Edits to a minibinder against molybdenum cofactor guanylyltransferase

The target is molybdenum cofactor guanylyltransferase from Pseudomonadota: MITGVILAGGRATRMGGNDKGLITLNGQPLYQHVLSRLKAQVDEVIISANRNQAIYAQSGCQIIGDFDTSFPGPLAGILSGLHASTSEWVVFVPCDVPTFPLDLVHRLWQARGEANAAYATDGERPHPTLLLINKNLIEPLETYLHVGNRKLMLFMEQVGAKAVSFNDQPEAFRNLNSPEDLSYWEDQRGAF

The starting binder has 86 residues: MTEEERAELLEEILEYKNRINVGKGVYAHYKKRLKEAIALAKTGKVSGKELKEIKKKAEMYIFLMKYIKDLIGELKIEIIKTKAKL

In silico complex, binder last:
């Protein structure tokens, strides 16, 4: 049993303060593209959103926010998601990678070995917000944040997380960060 | 007040409530861990260095539980303040 968590973002976005998860792509909010793709791979979905929670709740998913807002960055949402999950294993995905691999959870699970966490790479860079992680890392993560550490990749290294390559699918990791990215994805609709 | 202003206040309340809900789970997690640590120490099956480590973890759990409880209390106060603006 695996719980999926969508990291729908913090209080500010690069797109002028607009909530990235609510930007429309092909007539549908971006987070809904991610939700549909994640639902196919997990047993339940939680949405981590620090604003617009009433809108996200229309999905029917449980909505959570960062409990301690003094913690910046994606680790705060990861910690909150681990605490909210009833599943021992949790997968995290960002809301801005609408075409993340359809075999993401399967490949992370198979490749994890004895590690308590596994994250995706595209063969060139790590994508540690595409992450499978065990709840037994709650206490290490809590300690890491309370002593003032913030860097996601450093945490992954400290806990011996497995890097899992998806170099066969590099375009799957294209994120939507700007109006140019939105134009690109809308131009690709004919290829589907 | 405008409908937009009312909607923003209601959204703030929802955000505080959802954070409190996460916080209750965090508190329950460390309460369970503290109970487990105390129970293990009472078995007499751990000694010396292992017992010292268990006591150190228990102190950390107590600290975190107080921190979490205080933050939940602050959020409850914010809900009261925000509701007063409606």
């Amino acid at each position: 049993m695996i719980t999926g968590v969508i990291l729908a973002g913090g209080r500010a976005t690069r797109m002028g303060g607009n909530d990235k998860g609510l930007i429309t792509l092909n007539g549908q909010p971006l987070y809904q593209h991610v939700l549909s793709r994640l639902k196919a791979q997990v047993d339940e979905v939680i949405i981590s959103a620090n604003r617009n929670q009433a809108i996200y709740a229309q999905s029917g998913c449980q909505i959570i926010g960062d409990f301690d807002t003094s913690f910046p960055g994606p680790l705060a949402g990861i910690l909150s998601g681990l605490h909210a999950s009833t599943s021992e294993w949790v997968v995290f995905v960002p809301c801005d990678v609408p075409t993340f691999p359809l075999d993401l959870v399967h490949r992370l699970w198979q490749a994890r070995g004895e590690a308590n966490a596994a994250y995706a790479t595209d063969g060139e860079r790590p994508h540690p917000t595409l992450l499978l992680i065990n709840k037994n890392l709650i206490e290490p993560l809590e300690t890491y944040l309370h002593v003032g550490n913030r860097k996601l990749m450093l945490f992954m290294e400290q806990v011996g997380a497995k890097a899992v390559s998806f170099n066969d699918q590099p375009e799957a990791f294209r994120n939507l960060n700007s109006p140019e990215d939105l134009s690109y994805w809308e131009d690709q609709r004919g290829a589907f | 007040m405008t409908e937009e202003e009312r909607a923003e206040l209601l959204e703030e309340i929802l955000e505080y409530k959802n954070r409190i809900n996460v916080g209750k789970g965090v508190y329950a997690h460390y309460k369970k861990r503290l109970k487990e640590a105390i129970a293990l120490a009472k078995t007499g099956k751990v000694s010396g260095k292992e017992l010292k480590e268990i006591k150190k973890k228990a102190e950390m759990y107590i600290f975190l539980m107080k921190y979490i409880k205080d933050l939940i209390g602050e959020l409850k106060i914010e809900i009261i303040k925000t509701k007063a603006k409606l």

All structures and binding outcomes here are computed predictions, not measurements.

Binder Glu11, in helix 1, hydrogen-bonds to the backbone of target Asn52, Gln53 and Ala54. Assuming the Glu11 to Gln variant were built, would it be expected to bind better than the parent sequence, meaning the best design so far?

Result: Probably not; it would fall far short. No reliable binding arrangement emerges. Gln is similar in size but neutral, which suggests that this stretch of backbone needs a charged hydrogen-bond acceptor.

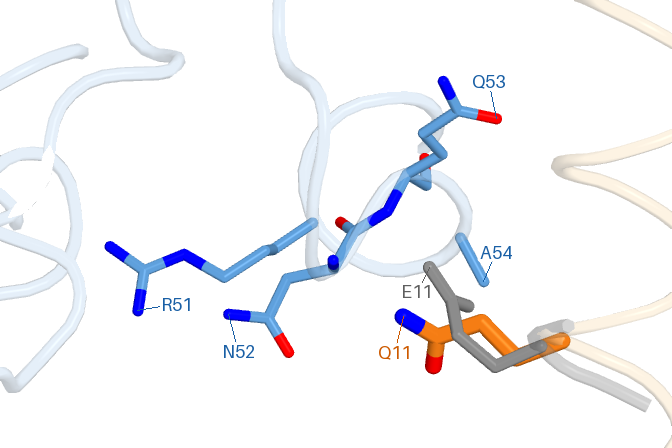
Glu11 to Gln beside target Asn52, Gln53 and Ala54, with the old side chain gray, the new one orange and target residues blue. Only one of the repeated predictions is pictured each time, with dashes for its possible hydrogen bonds; the text follows the consensus of the predictions, so the two can differ.

Binder Glu15 rests against target Gln53. Compare the Glu15 to Asp variant with the parent sequence: which is predicted to bind more tightly?

Result: The parent sequence. Asp15 hydrogen-bonds to target Gln53 and binder Arg19 gains contact with target Asp66, but binder Asn18 loses its packing against Gln53. The shorter side chain may hold Gln53 in a less useful position.

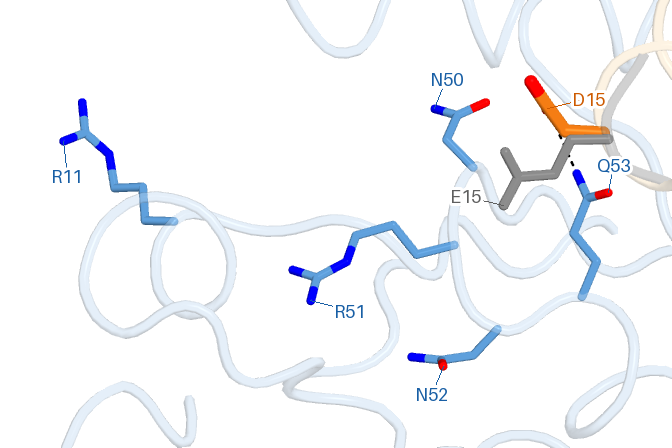
Glu15 to Asp near target Asn50 through Gln53.

Binder Arg19 hydrogen-bonds to the backbone of target loop residues Asp66 and Phe67, and touches Phe67 and Thr69. Does the Arg19 to Ser variant show enhanced predicted affinity over the parent sequence?

Result: No, greatly diminished. The binder cannot be placed with confidence, probably because Ser is too short to reach the loop backbone.

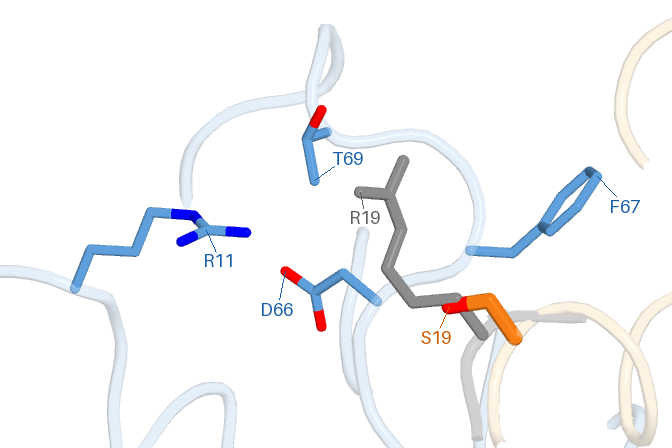
Arg19 to Ser, overlaid on the parent's pose, near target Asp66, Phe67 and Thr69.

Binder Gly23 only grazes target Phe67, while binder Ile68, in helix 2, lies against it. Would Gly23 to Asn with Ile68 to Phe be a step backward?

Result: Yes, predicted binding worsens sharply, and the modeled complex becomes uncertain. Both edits add bulk near Phe67 and may crowd it, though neither is tested alone.

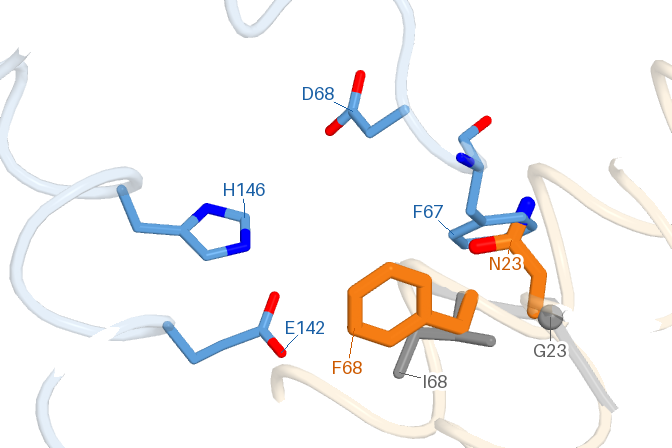
Gly23 to Asn and Ile68 to Phe, overlaid on the parent's pose, with target Phe67, Asp68, Glu142 and His146.

Binder Arg19 holds the target backbone at Asp66 and Phe67, and binder Val26 touches target His83. Is the variant combining Arg19 to Ile and Val26 to Glu expected to outperform the parent sequence at binding?

Result: No, it underperforms badly, with no convincing fit to the target. Lost loop hydrogen bonds, a charge in a packed position, or both could be responsible.

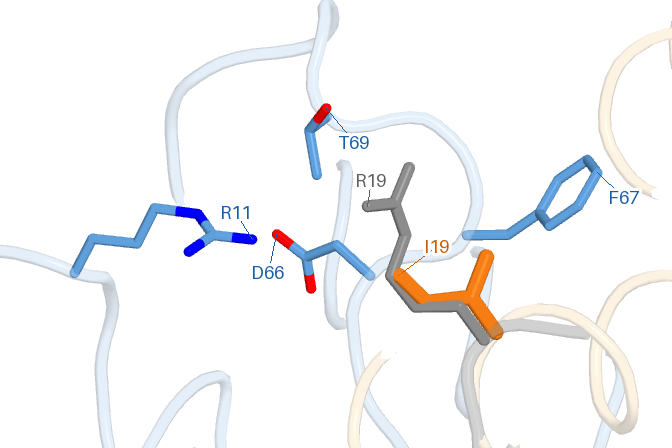
Arg19 to Ile, overlaid on the parent's pose, near target Asp66, Phe67 and Thr69.

Binder Glu15 places a negative charge against target Gln53. Is predicted binding lower or higher after Glu15 to Gln?

Result: Higher, and this variant becomes the parent sequence. Gln15 keeps the length of Glu and still rests against Gln53, so the contacts do not explain the gain.

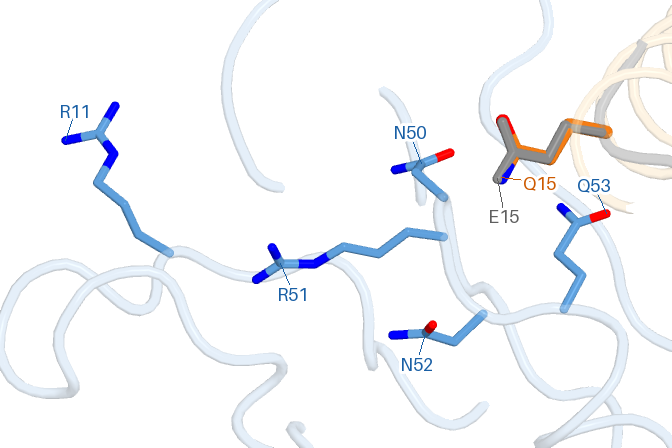
Glu15 to Gln near target Asn50 through Gln53.

Binder Val22 nestles among target Ile64, Phe67 and Ser80, one turn from the loop-binding Arg19. Assuming a variant with Arg19 to Met and Val22 to Leu were built, would it be expected to beat the parent sequence?

Result: Probably not; it would fall short by a wide margin. Its placement on the target is unreliable. Met cannot make arginine's side-chain hydrogen bonds and Leu may overfill valine's space, but their effects cannot be separated.

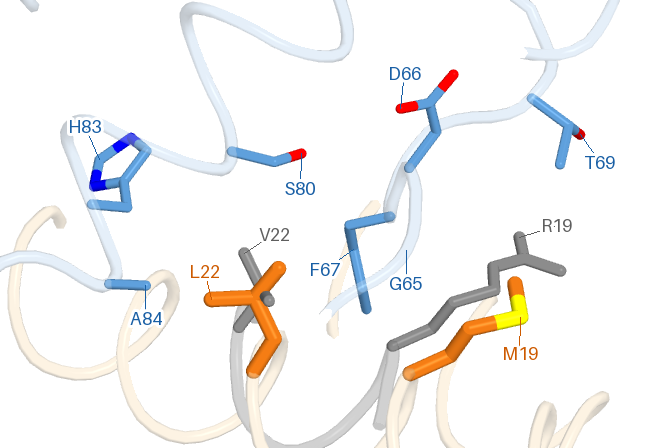
Arg19 to Met and Val22 to Leu, with target Asp66, Phe67, Thr69 and Ser80.

Binder Tyr61, in helix 2, touches and hydrogen-bonds to target Glu139. Compare the Tyr61 to Gln variant with the parent sequence: which is modeled as the tighter binder?

Result: The parent sequence. Gln61 makes no lasting target contact, and binder Leu64 loses touch with target Glu142. Gln can donate hydrogen bonds but probably lacks tyrosine's reach.

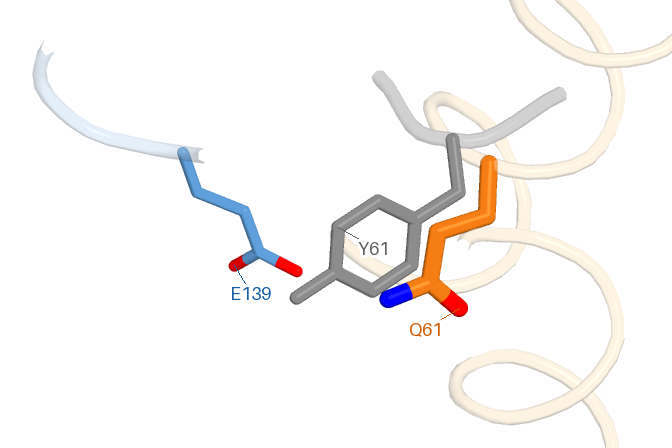
Tyr61 to Gln with target Glu139.

Binder His29 sits against target His83 and Ile138. Does the His29 to Gln variant show enhanced computed affinity over the parent sequence?

Result: No, much diminished. No trustworthy complex is predicted. The flat ring may supply packing between these helical target residues that a flexible amide cannot.

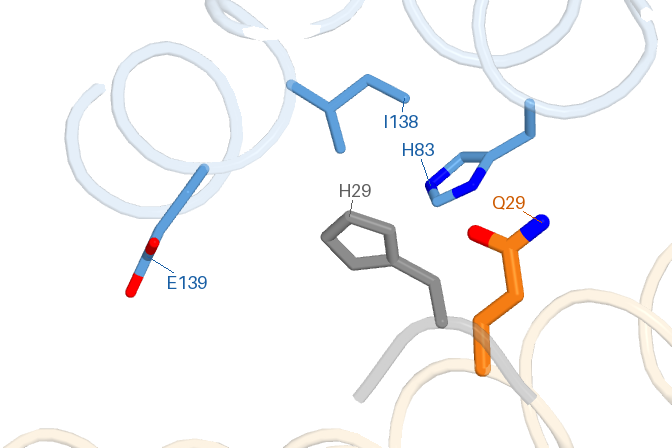
His29 to Gln with target His83, Ile138 and Glu139.

Binder Arg33 lies against target Glu139. Would Arg33 to Gly be a step backward for this binder?

Result: Yes, predicted binding worsens. Gly33 has no consistent target contact, and binder Leu75 loses contact with target Phe67, although binder Gln15 gains a hydrogen bond to the target's Asn50 backbone. Losing a positive charge beside Glu139 is a likely cost, and glycine may also loosen the helix.

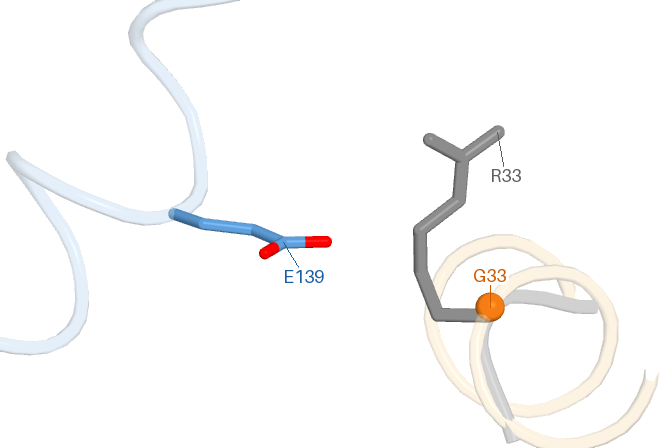
Arg33 to Gly with target Glu139.

Binder Asn18 touches and hydrogen-bonds to target Gln53. Does the Asn18 to Gln variant outperform the parent sequence in predicted binding?

Result: No, it underperforms severely. Gln18 hardly meets Gln53. Binder Glu11 loses its hydrogen bond to the target's Asn52 backbone and its packing against Asn52 and Gln53, while binder Arg19 gains a hydrogen bond to target Thr69. One extra methylene seems enough to disturb the neighboring polar network.

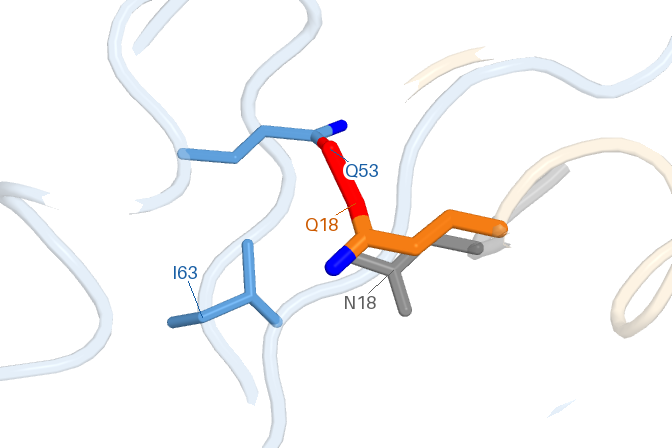
Asn18 to Gln with target Gln53 and Ile63.

Binder Leu71 contacts target Phe67 and Asp68, on the loop that binder Arg19 holds. Is predicted binding lower or higher after Arg19 to Val with Leu71 to Phe?

Result: Far lower, with no dependable bound position. The collapse resembles that of the other variants lacking Arg19, so losing it may be sufficient; the effect of binder Phe71 is unknown.

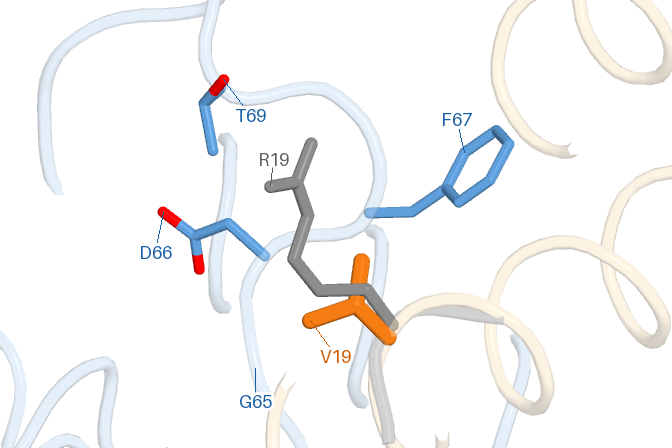
Arg19 to Val, overlaid on the parent's pose, near target Asp66, Phe67 and Thr69.

Binder Gly25 just brushes target His83, and binder Phe63 has no persistent target contact. Assuming a variant with Gly25 to Ala and Phe63 to Ser were built, would it be expected to beat the parent sequence?

Result: Most likely, yes, and both edits are carried forward. Ala25 settles against His83, while Ser63 stays out of the interface. Binder Gln15 gains a hydrogen bond to the target's Asn50 backbone, and binder Leu64 loses contact with target Glu142. The added methyl may improve packing and steady the helix, but the gain can be credited only to the pair.

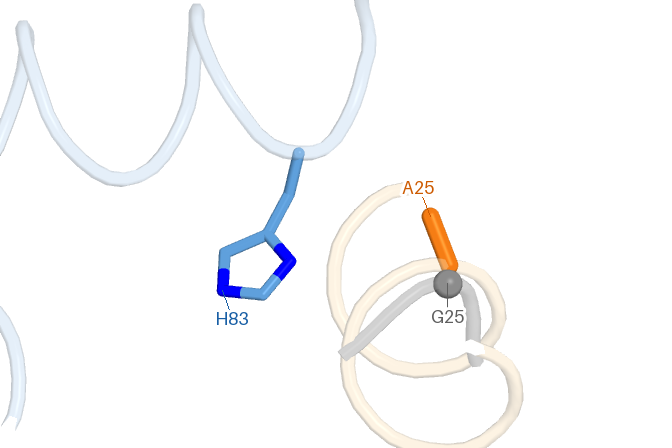
Gly25 to Ala with target His83.

Binder Ile68 presses against target Phe67. Compare the Ile68 to Ala variant with the parent sequence: which is predicted to bind more tightly?

Result: The variant, which becomes the parent sequence. Ala68 still touches Phe67, and binder Val26, Tyr30 and Leu64 gain contacts with target Phe67, His83 and Glu142, respectively. Hydrogen bonds are lost from binder Gln15 to target Asn50 and from binder His29 to target Glu139. A smaller side chain may let both helices sit closer to the target.

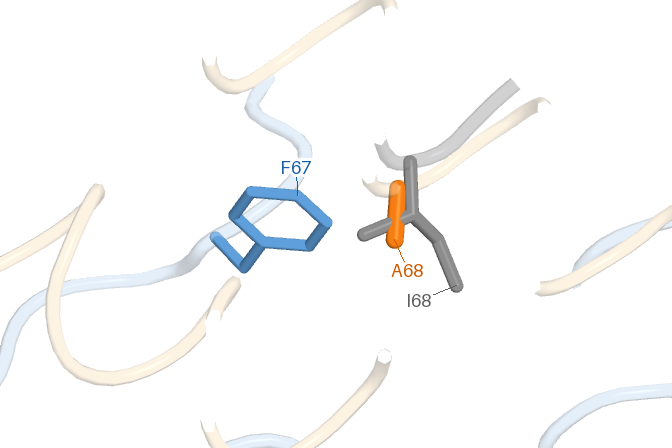
Ile68 to Ala with target Phe67.

Binder Ala68 now meets target Phe67 with only a methyl side chain. Does the Ala68 to Met variant show enhanced predicted affinity over the parent sequence?

Result: No, diminished. Met68 keeps that contact and binder Gln15 regains its bond to target Asn50, but binder Tyr30, Tyr67 and Leu71 lose packing against target His83, Phe67 and Asp68, respectively. Bulk here probably props the surfaces apart.

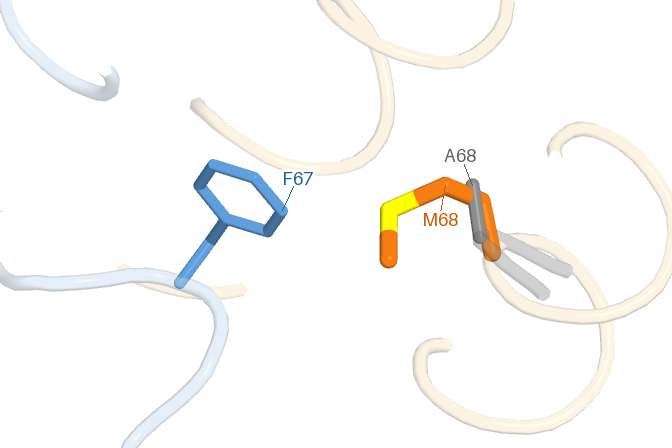
Ala68 to Met with target Phe67.

Binder Gln15 rests against target Gln53. Would Gln15 to Glu, restoring the starting residue, be a step backward?

Result: No, in predicted binding it is more like standing still, and the parent sequence keeps Gln15. Glu15 makes the same contact. The earlier advantage of Gln may depend on the surrounding sequence.

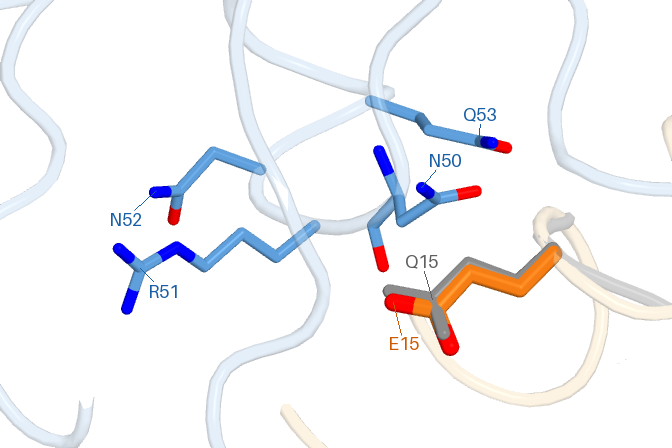
Gln15 to Glu near target Asn50 through Gln53.

The best design carries Glu15 to Gln, Gly25 to Ala, Phe63 to Ser and Ile68 to Ala. It has a confidently modeled interface and is predicted to bind far better than the start: MTEEERAELLEEILQYKNRINVGKAVYAHYKKRLKEAIALAKTGKVSGKELKEIKKKAEMYISLMKYAKDLIGELKIEIIKTKAKL

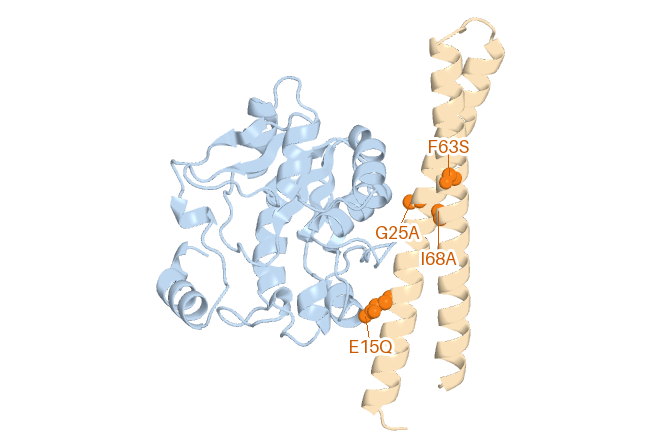
The final complex, with the target pale blue, the binder pale orange and side chains that differ from the start as orange spheres.

The predictions favor a binder with precisely sized polar anchors: Glu11 for the target backbone from Asn52 to Ala54, Asn18 for target Gln53, and Arg19 for the target backbone at Asp66 and Phe67. They also favor the ring of binder His29 against target His83 and Ile138, and the long side chains of binder Arg33 and Tyr61 beside target Glu139. Binder position 15 does better with Gln or Glu than with the shorter Asp.

Around target Phe67, the best model has a nonpolar cradle of binder Val22, Val26, Tyr67, Ala68, Leu71 and Ile72, with small size favored at position 68. Binder Ala25 against target His83 appears suitable, though it is tested only alongside Ser63. The predictions argue against adding bulk around Phe67, replacing Arg19, or assuming that a similar side chain can stand in for a polar anchor.